The target was the bacterial FdxN element excision controlling factor protein.

Target sequence: MDCQVESYQAIAQEIINDYARYQPSLGEIELRAIADGDSYLLISFGWNGDRRVHSTIIHLRIVDGKFWIERDETEEGVTQDLLERNVPKSDIVLAFYHPEDRKLTEFANA

Starting nanobody (the binder), numbered sequentially along its chain: QVQLQESGGGLVQAGGSLRLSCAASGTIFSVLERGWYRQAPGKEREFVAAITFNDILLYADSVKGRFTISRDNAKNTVYLQMNSLKPEDTAVYYCAVVLLNRRTGERQTYWGQGTQVTVSS

Modelled complex:
């Protein structure tokens, strides 16, 4: 098993776990970290009064030794969480952009 | 280090309006929640309103329909629009920001100094 892949797996798990420990000030909404293989998700669900809350906030994958960010609804972007953990920009793919649009970013195309 | 600068408090007659602002400065990463609490004399601090990092707006029942929370990310500022004010809204209002430290994974809550809101009958 590639040591860098194991490190990235730990980083992905830490990021979604850190967010999942957040408890909104009103207590009817839950955040859950879910990992299956090299897919890492943060979901929110519950109730805000009588309104249903259910969404995927973060979806990270590890593909060929790189982070693929499939969904990111965080305020500043989960890329900052990765950069703070010393993941180079060349190992980050903004998968929520069409492949042609990724060329306009500082991050990897694939 | 995060610093919070509150403004907009004051004296207002019942039925009036005030707009509170809270500007955050310093290193601001991984904001989990921006919100407002209040504390009247002799009472415990109570939740008023918050906006989560995924844009869920939360309100205490006592203010729902009268208060509106909003934010301006370009100014790193959260607002509380307070309409139809009542004497029981009189309190010191505190801005609170919950952050996630991206280097350590620690969550920290930062509080403003508070701004007085007084509603006369």
């Amino acid at each position: 098993m590639d040591c860098q892949v194991e490190s990235y797996q730990a980083i992905a798990q830490e990021i979604i776990n850190d967010y999942a420990r957040y408890q909104p000030s009103l207590g009817e909404i839950e955040l859950r970290a879910i990992a299956d293989g090299d897919s890492y998700l943060l979901i929110s669900f519950g109730w805000n009064g009588d309104r249903r809350v259910h969404s995927t906030i973060i979806h990270l994958r590890i593909v060929d030794g790189k982070f693929w960010i499939e969904r990111d609804e965080t305020e500043e972007g989960v890329t900052q969480d990765l950069l703070e953990r010393n993941v180079p920009k060349s190992d980050i793919v903004l998968a929520f952009y069409h492949p042609e649009d990724r060329k306009l970013t500082e991050f990897a195309n694939a | 280090q995060v610093q919070l600068q509150e403004s907009g408090g004051g004296l207002v007659q019942a039925g009036g309006s005030l707009r509170l602002s809270c500007a955050a400065s310093g290193t601001i990463f991984s904001v989990l929640e921006r919100g407002w609490y209040r504390q009247a004399p002799g009472k415990e601090r109570e939740f008023v309103a918050a906006i989560t990092f995924n844009d869920i707006l939360l309100y205490a029942d006592s203010v729902k329909g009268r208060f509106t929370i909003s934010r301006d990310n370009a100014k790193n500022t959260v607002y509380l629009q307070m309409n139809s004010l009542k004497p029981e809204d009189t309190a010191v209002y505190y801005c609170a920001v919950v952050l996630l430290n991206r280097r350590t994974g620690e969550r920290q809550t930062y509080w403003g100094q508070g701004t007085q809101v007084t509603v006369s009958s």

All structures and effects described here came from comparing predicted complexes, and none was measured.

Step 1 made the binder replacements V31->I/D55->I. V31 in CDR1 had lain against target E75 and E76, while D55 in CDR2 had no stable contact. The variant scored far above the start and became the parent sequence. I31 still touched target E75, I55 packed against target I57 and E73, and binder N54 gained hydrogen bonds to the E73 backbone. Exchanging an acid for a hydrophobic side chain plausibly suited this acidic, partly greasy patch, although neither replacement was tested alone.

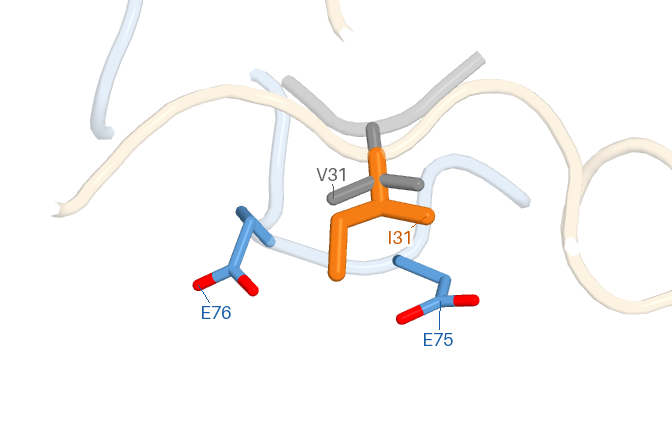
V31->I beside target E75 and E76, with the old side chain gray, the new one orange and target residues blue. The close-ups each come from a single predicted structure, whose polar contacts are dashed; the description keeps to bonds found in a majority of the models.

Step 2 introduced I55->K/R102->H. I55 had packed against target I57 and E73, and R102 in CDR3 had touched target Q80 and formed a salt bridge with D81. This variant ranked far worse than the parent sequence and was dropped. No reliable pose emerged, so the cause was uncertain, but a charged lysine may have fitted poorly against target I57.

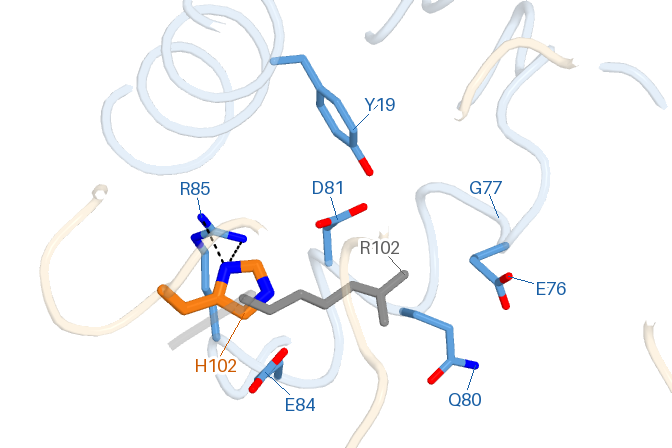
R102->H near target Q80, D81 and E84.

Step 3 tested Y59->F/R102->L. Y59 in CDR2 had bonded to target N48 through its backbone, and R102 had paired with target D81. The result scored level with the parent sequence, which was retained. F59 kept the backbone bond, L102 contacted target D18 and R21 instead, and binder R107 gained a hydrogen bond to target S25. The salt bridge appeared dispensable, perhaps because CDR3 could settle elsewhere.

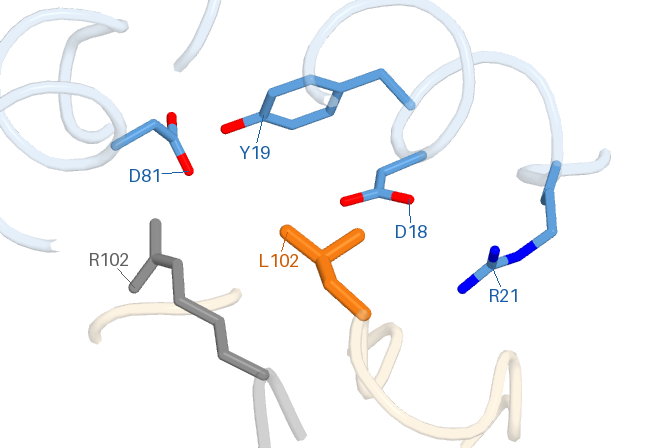
R102->L with target D18, Y19, R21 and D81, the old binder laid onto the new pose.

Step 4 combined F53->Y/I55->L in CDR2. F53 had sat among target Y19, L31, I57 and T74, and I55 against target I57 and E73. The pair scored far below the parent sequence and was discarded. The model could not place the binder with confidence. An added hydroxyl may have been hard to accommodate in the largely hydrophobic pocket, or leucine's different branching may have disturbed the neighboring packing.

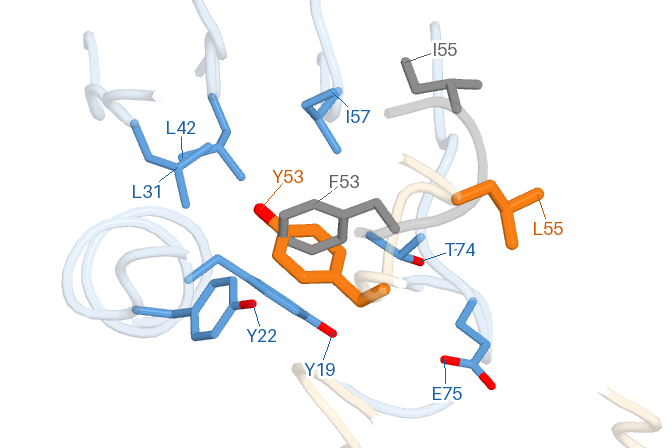
F53->Y/I55->L with target Y19, L31, I57 and T74.

In step 5, F53->I/R102->Y changed the ring in that pocket and the arginine paired with target D81. The design ranked far worse and was set aside. Again there was no trustworthy pose. Since leucine had been tolerated at binder position 102, suspicion fell on the loss of the flat F53 ring, though tyrosine could also have contributed.

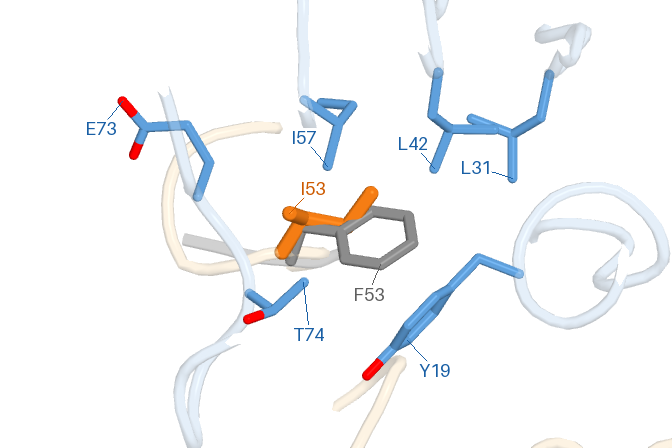
F53->I among target Y19, L31, L42 and I57, the variant laid onto the earlier design's pose.

Step 6 made N54->K/R107->M. N54 had hydrogen-bonded to the backbone of target E73 and T74. R107 in CDR3 had bonded to the target D18 backbone and touched Y22, close to the positive R21. Scoring above the parent sequence, this variant replaced it. K54 kept the backbone pairing with target E73 and stretched along T74 and E75, M107 packed against target R21 and Y22, and binder F53 regained contact with Y22. Both replacements plausibly improved the charge match, one adding a base beside acids and the other removing a repulsion.

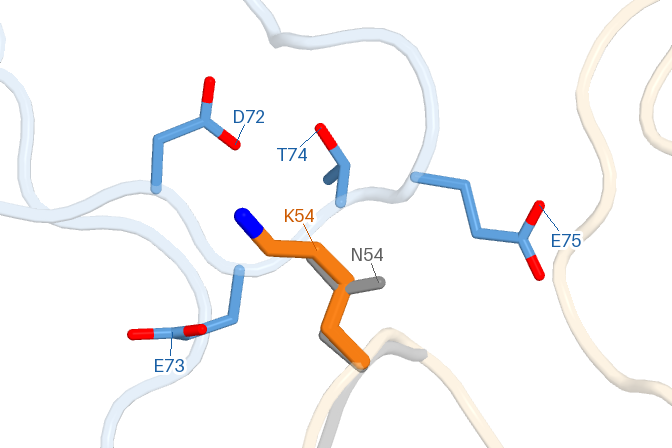
N54->K along target D72, E73, T74 and E75.

Step 7 introduced F53->G/I56->M. F53 had filled the pocket between target Y19, Y22, L31, I57 and T74, and I56 had rested on target V53. The variant fell far below the parent sequence in score and was not kept. Both new residues only grazed the target, and binder I55 lost its packing. Glycine presumably left the pocket empty, consistent with the other variants lacking F53.

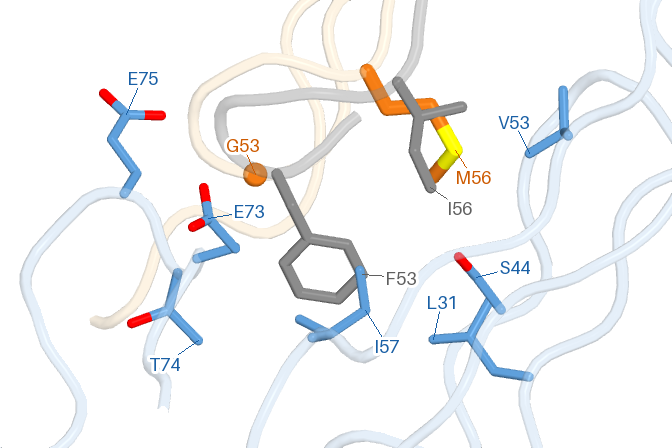
F53->G/I56->M with target L31, V53, I57 and T74.

Step 8 tested S30->P/I56->R. S30 in CDR1 had only brushed target Y19 and E76, whereas I56 had packed on target V53. The parent sequence stayed, as the variant ranked worse. P30 remained marginal, and R56 hydrogen-bonded to target S55 but approached the like-charged target R71. Repulsion and lost hydrophobic packing were possible causes, as was a proline-induced shift in CDR1, where some contacts disappeared.

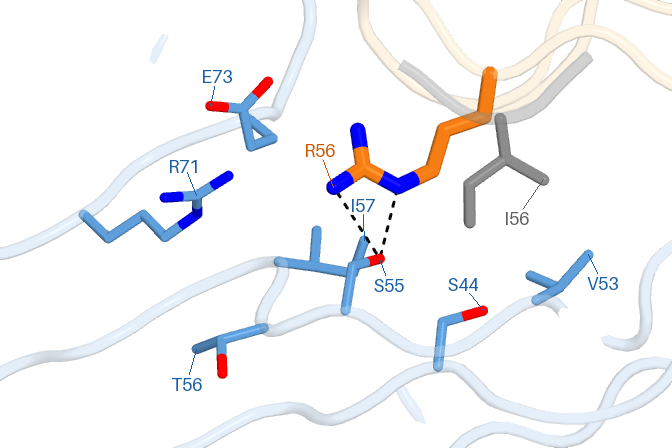
I56->R near target V53, S55 and R71.

Step 9 combined K54->L/I56->L. K54 had run along target E73 to E75, and I56 had contacted target V53. This design scored below the parent sequence and was dropped. L54 turned toward target L31 and I57, giving up the backbone pairing, while binder F53 lost target I57 and L56 made only glancing contact. The extra hydrophobic residue seemed to pull CDR2 out of register.

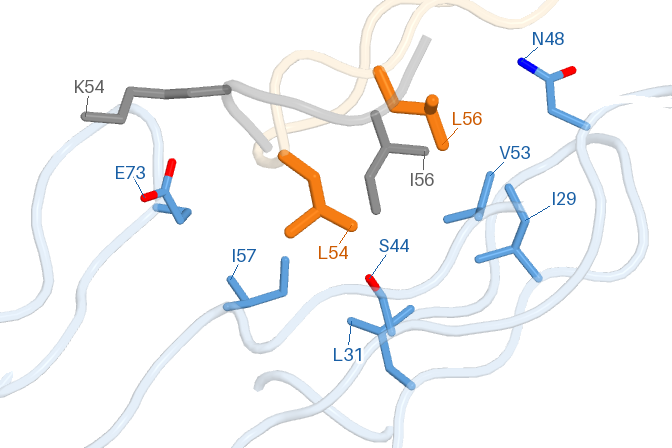
K54->L/I56->L with target L31, V53, I57 and E73.

In step 10, R34->D/L58->Y altered a CDR1 arginine salt-bridged to target E75 and a CDR2 leucine lying against target L26, I29 and N48. It ranked far worse and went no further. D34 placed a negative charge near target E75. Y58 kept the leucine's partners, but binder framework residues Y37 and F47 lost target S25. Charge reversal was the likeliest cause, although the bulkier ring may have added strain.

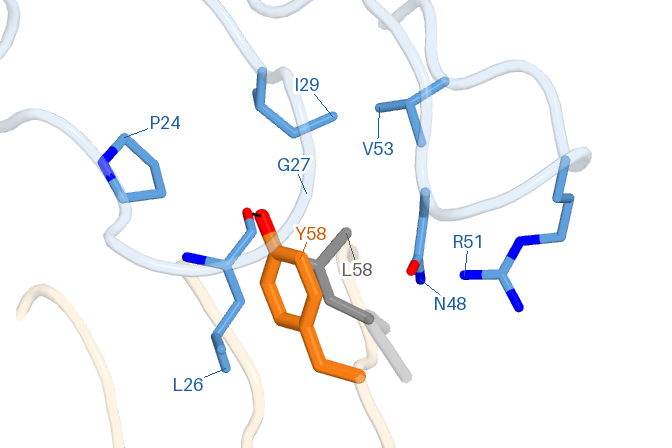
L58->Y beside target L26, I29 and N48.

Step 11 made L32->F/T52->D. L32 in CDR1 had packed against target Y19 and Y22, and T52 in CDR2 had touched and hydrogen-bonded to Y22. The variant scored below the parent sequence and was discarded. Both new residues kept those contacts, so the contacts explained little. Binder L100 lost target Y19, possibly through crowding by F32, and burying an aspartate may have been costly.

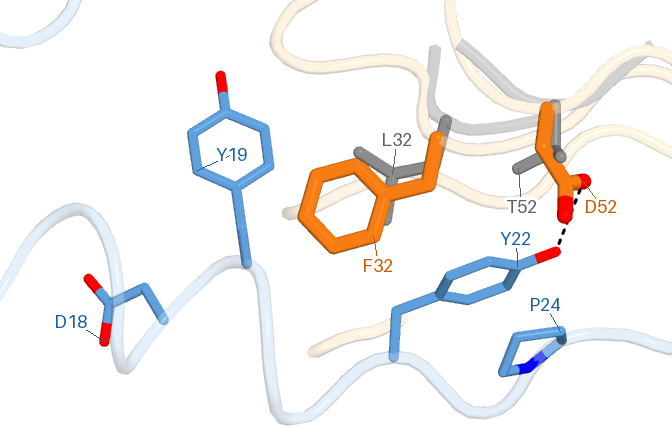
L32->F/T52->D with target Y19 and Y22.

Step 12 introduced T52->V/V98->K/R103->L/Q108->Y. T52 and the CDR3 residue V98 had both touched target Y22, while R103 and Q108, also in CDR3, had no persistent contact. The combination ranked better and became the parent sequence. V52 kept its packing without the hydrogen bond, and K98 added hydrogen bonds to target S25 and the Q23 backbone. L103 reached target E84, with which binder R102 now formed a salt bridge, and Y108 stayed clear of the target. The added contacts probably helped, but no single replacement could be credited.

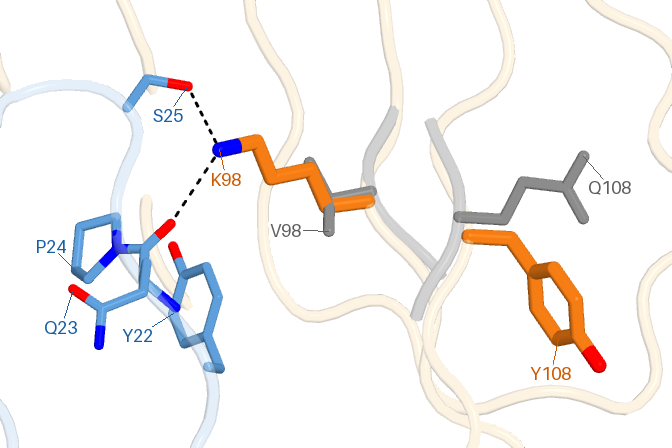
V98->K/Q108->Y with target Y22, Q23, P24 and S25.

Step 13 tested E33->Y/L103->S. E33 in CDR1 had hydrogen-bonded to target Y22 and S25, and L103 had rested on target E84. The design scored far below the parent sequence and was not kept. Y33 merely packed on target Y22, S103 made no lasting contact, and binder Y37 and F47 lost target S25. The ring apparently could not replace the polar network that the glutamate had organized.

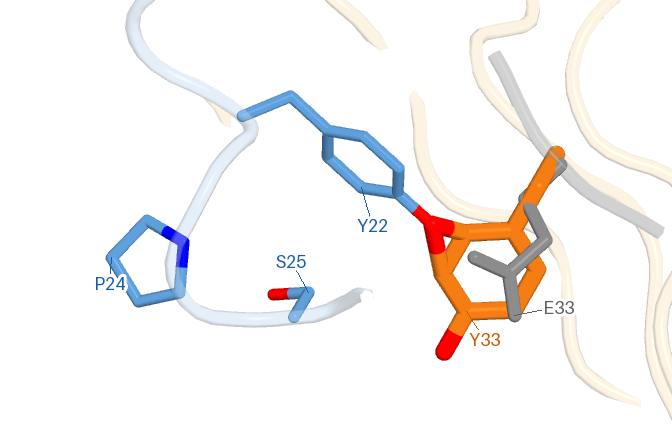
E33->Y beside target Y22, P24 and S25.

Step 14 combined I31->D/L32->I. I31 had lain against target E75 and E76, and L32 against target Y19 and Y22. Ranking worse, the variant left the parent sequence in place. I32 kept the same partners, but D31 sat near the like-charged target E76, and the salt bridge from binder R34 to target E75 disappeared. This again suggested that the acidic loop disfavored nearby acids.

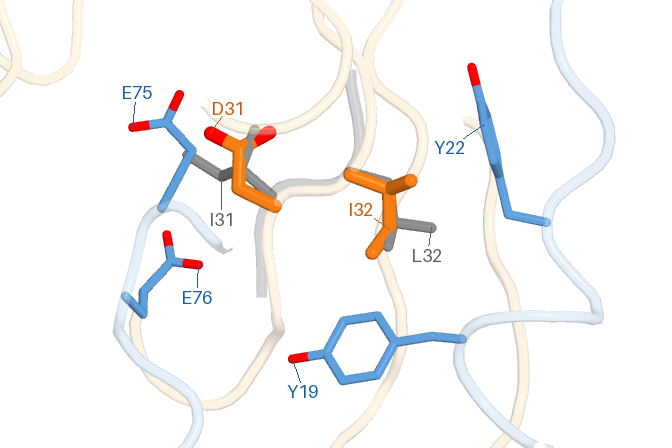
I31->D/L32->I with target Y19, Y22, E75 and E76.

In step 15, K54->Y/K98->W exchanged the lysine along target E73 to E75 and the lysine bonded to target Q23 and S25. The result scored below the parent sequence and was dropped. Y54 kept the backbone pairing but lost target T74, and W98 retained only packing on target Y22. Aromatic bulk seemed a poor substitute for the lysines' charge and flexible reach.

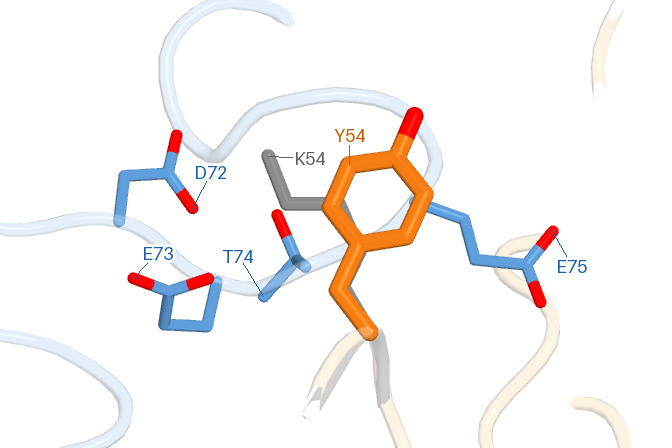
K54->Y along target E73, T74 and E75.

Step 16 made L32->W/K54->N. L32 had packed against target Y19 and Y22, and K54 along target E73 to E75. The variant ranked far worse and was discarded. N54 recovered its earlier hydrogen bonds and W32 extended to target D18, but binder S30 and L100 lost target Y19, and I31 lost its backbone bond to target E76. Tryptophan probably crowded its neighbors, and removing the lysine may have added to the decline.

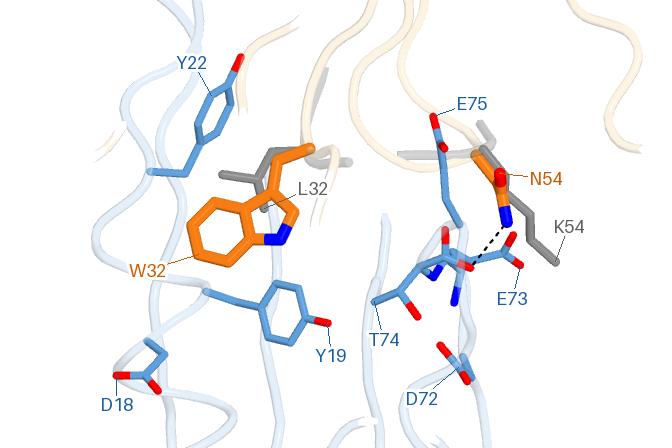
K54->N/L32->W with target D18, Y19, Y22, E73 and T74.

The best design came from step 12 and carried V31->I/T52->V/N54->K/D55->I/V98->K/R103->L/R107->M/Q108->Y. It ranked far better than the start, with a confidently predicted interface.

Final sequence: QVQLQESGGGLVQAGGSLRLSCAASGTIFSILERGWYRQAPGKEREFVAAIVFKIILLYADSVKGRFTISRDNAKNTVYLQMNSLKPEDTAVYYCAVKLLNRLTGEMYTYWGQGTQVTVSS

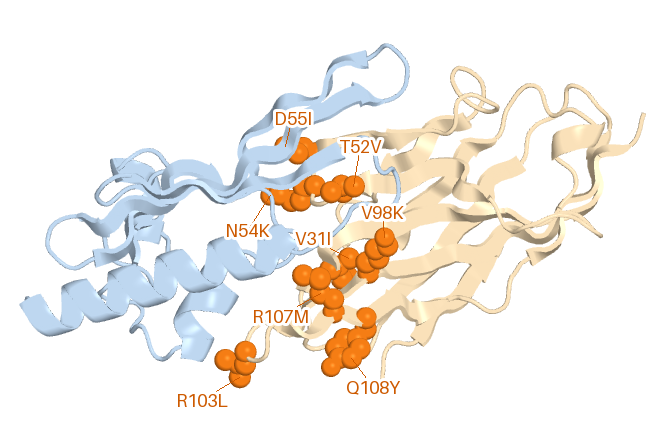
The whole final complex, with the target pale blue, the binder pale orange and side chains that differ from the start as orange spheres.

Overall, the predictions favored a hydrophobic core of binder F53 in the pocket around target Y19, L31 and I57, with isoleucines at binder 55 and 56 and leucine at 32. Along the acidic target loop from E73 to E76, they favored binder R34, K54 and a nonpolar residue at 31. Around target Y22 to S25, they favored hydrogen bonding from binder E33, Y37 and K98, with uncharged residues at 52 and 107. Binder position 102 tolerated leucine as well as arginine. Because replacements always came in groups, these preferences remained inferences, but the predictions argued against replacing F53 or E33, placing acids beside the acidic loop, or putting large rings at binder position 32.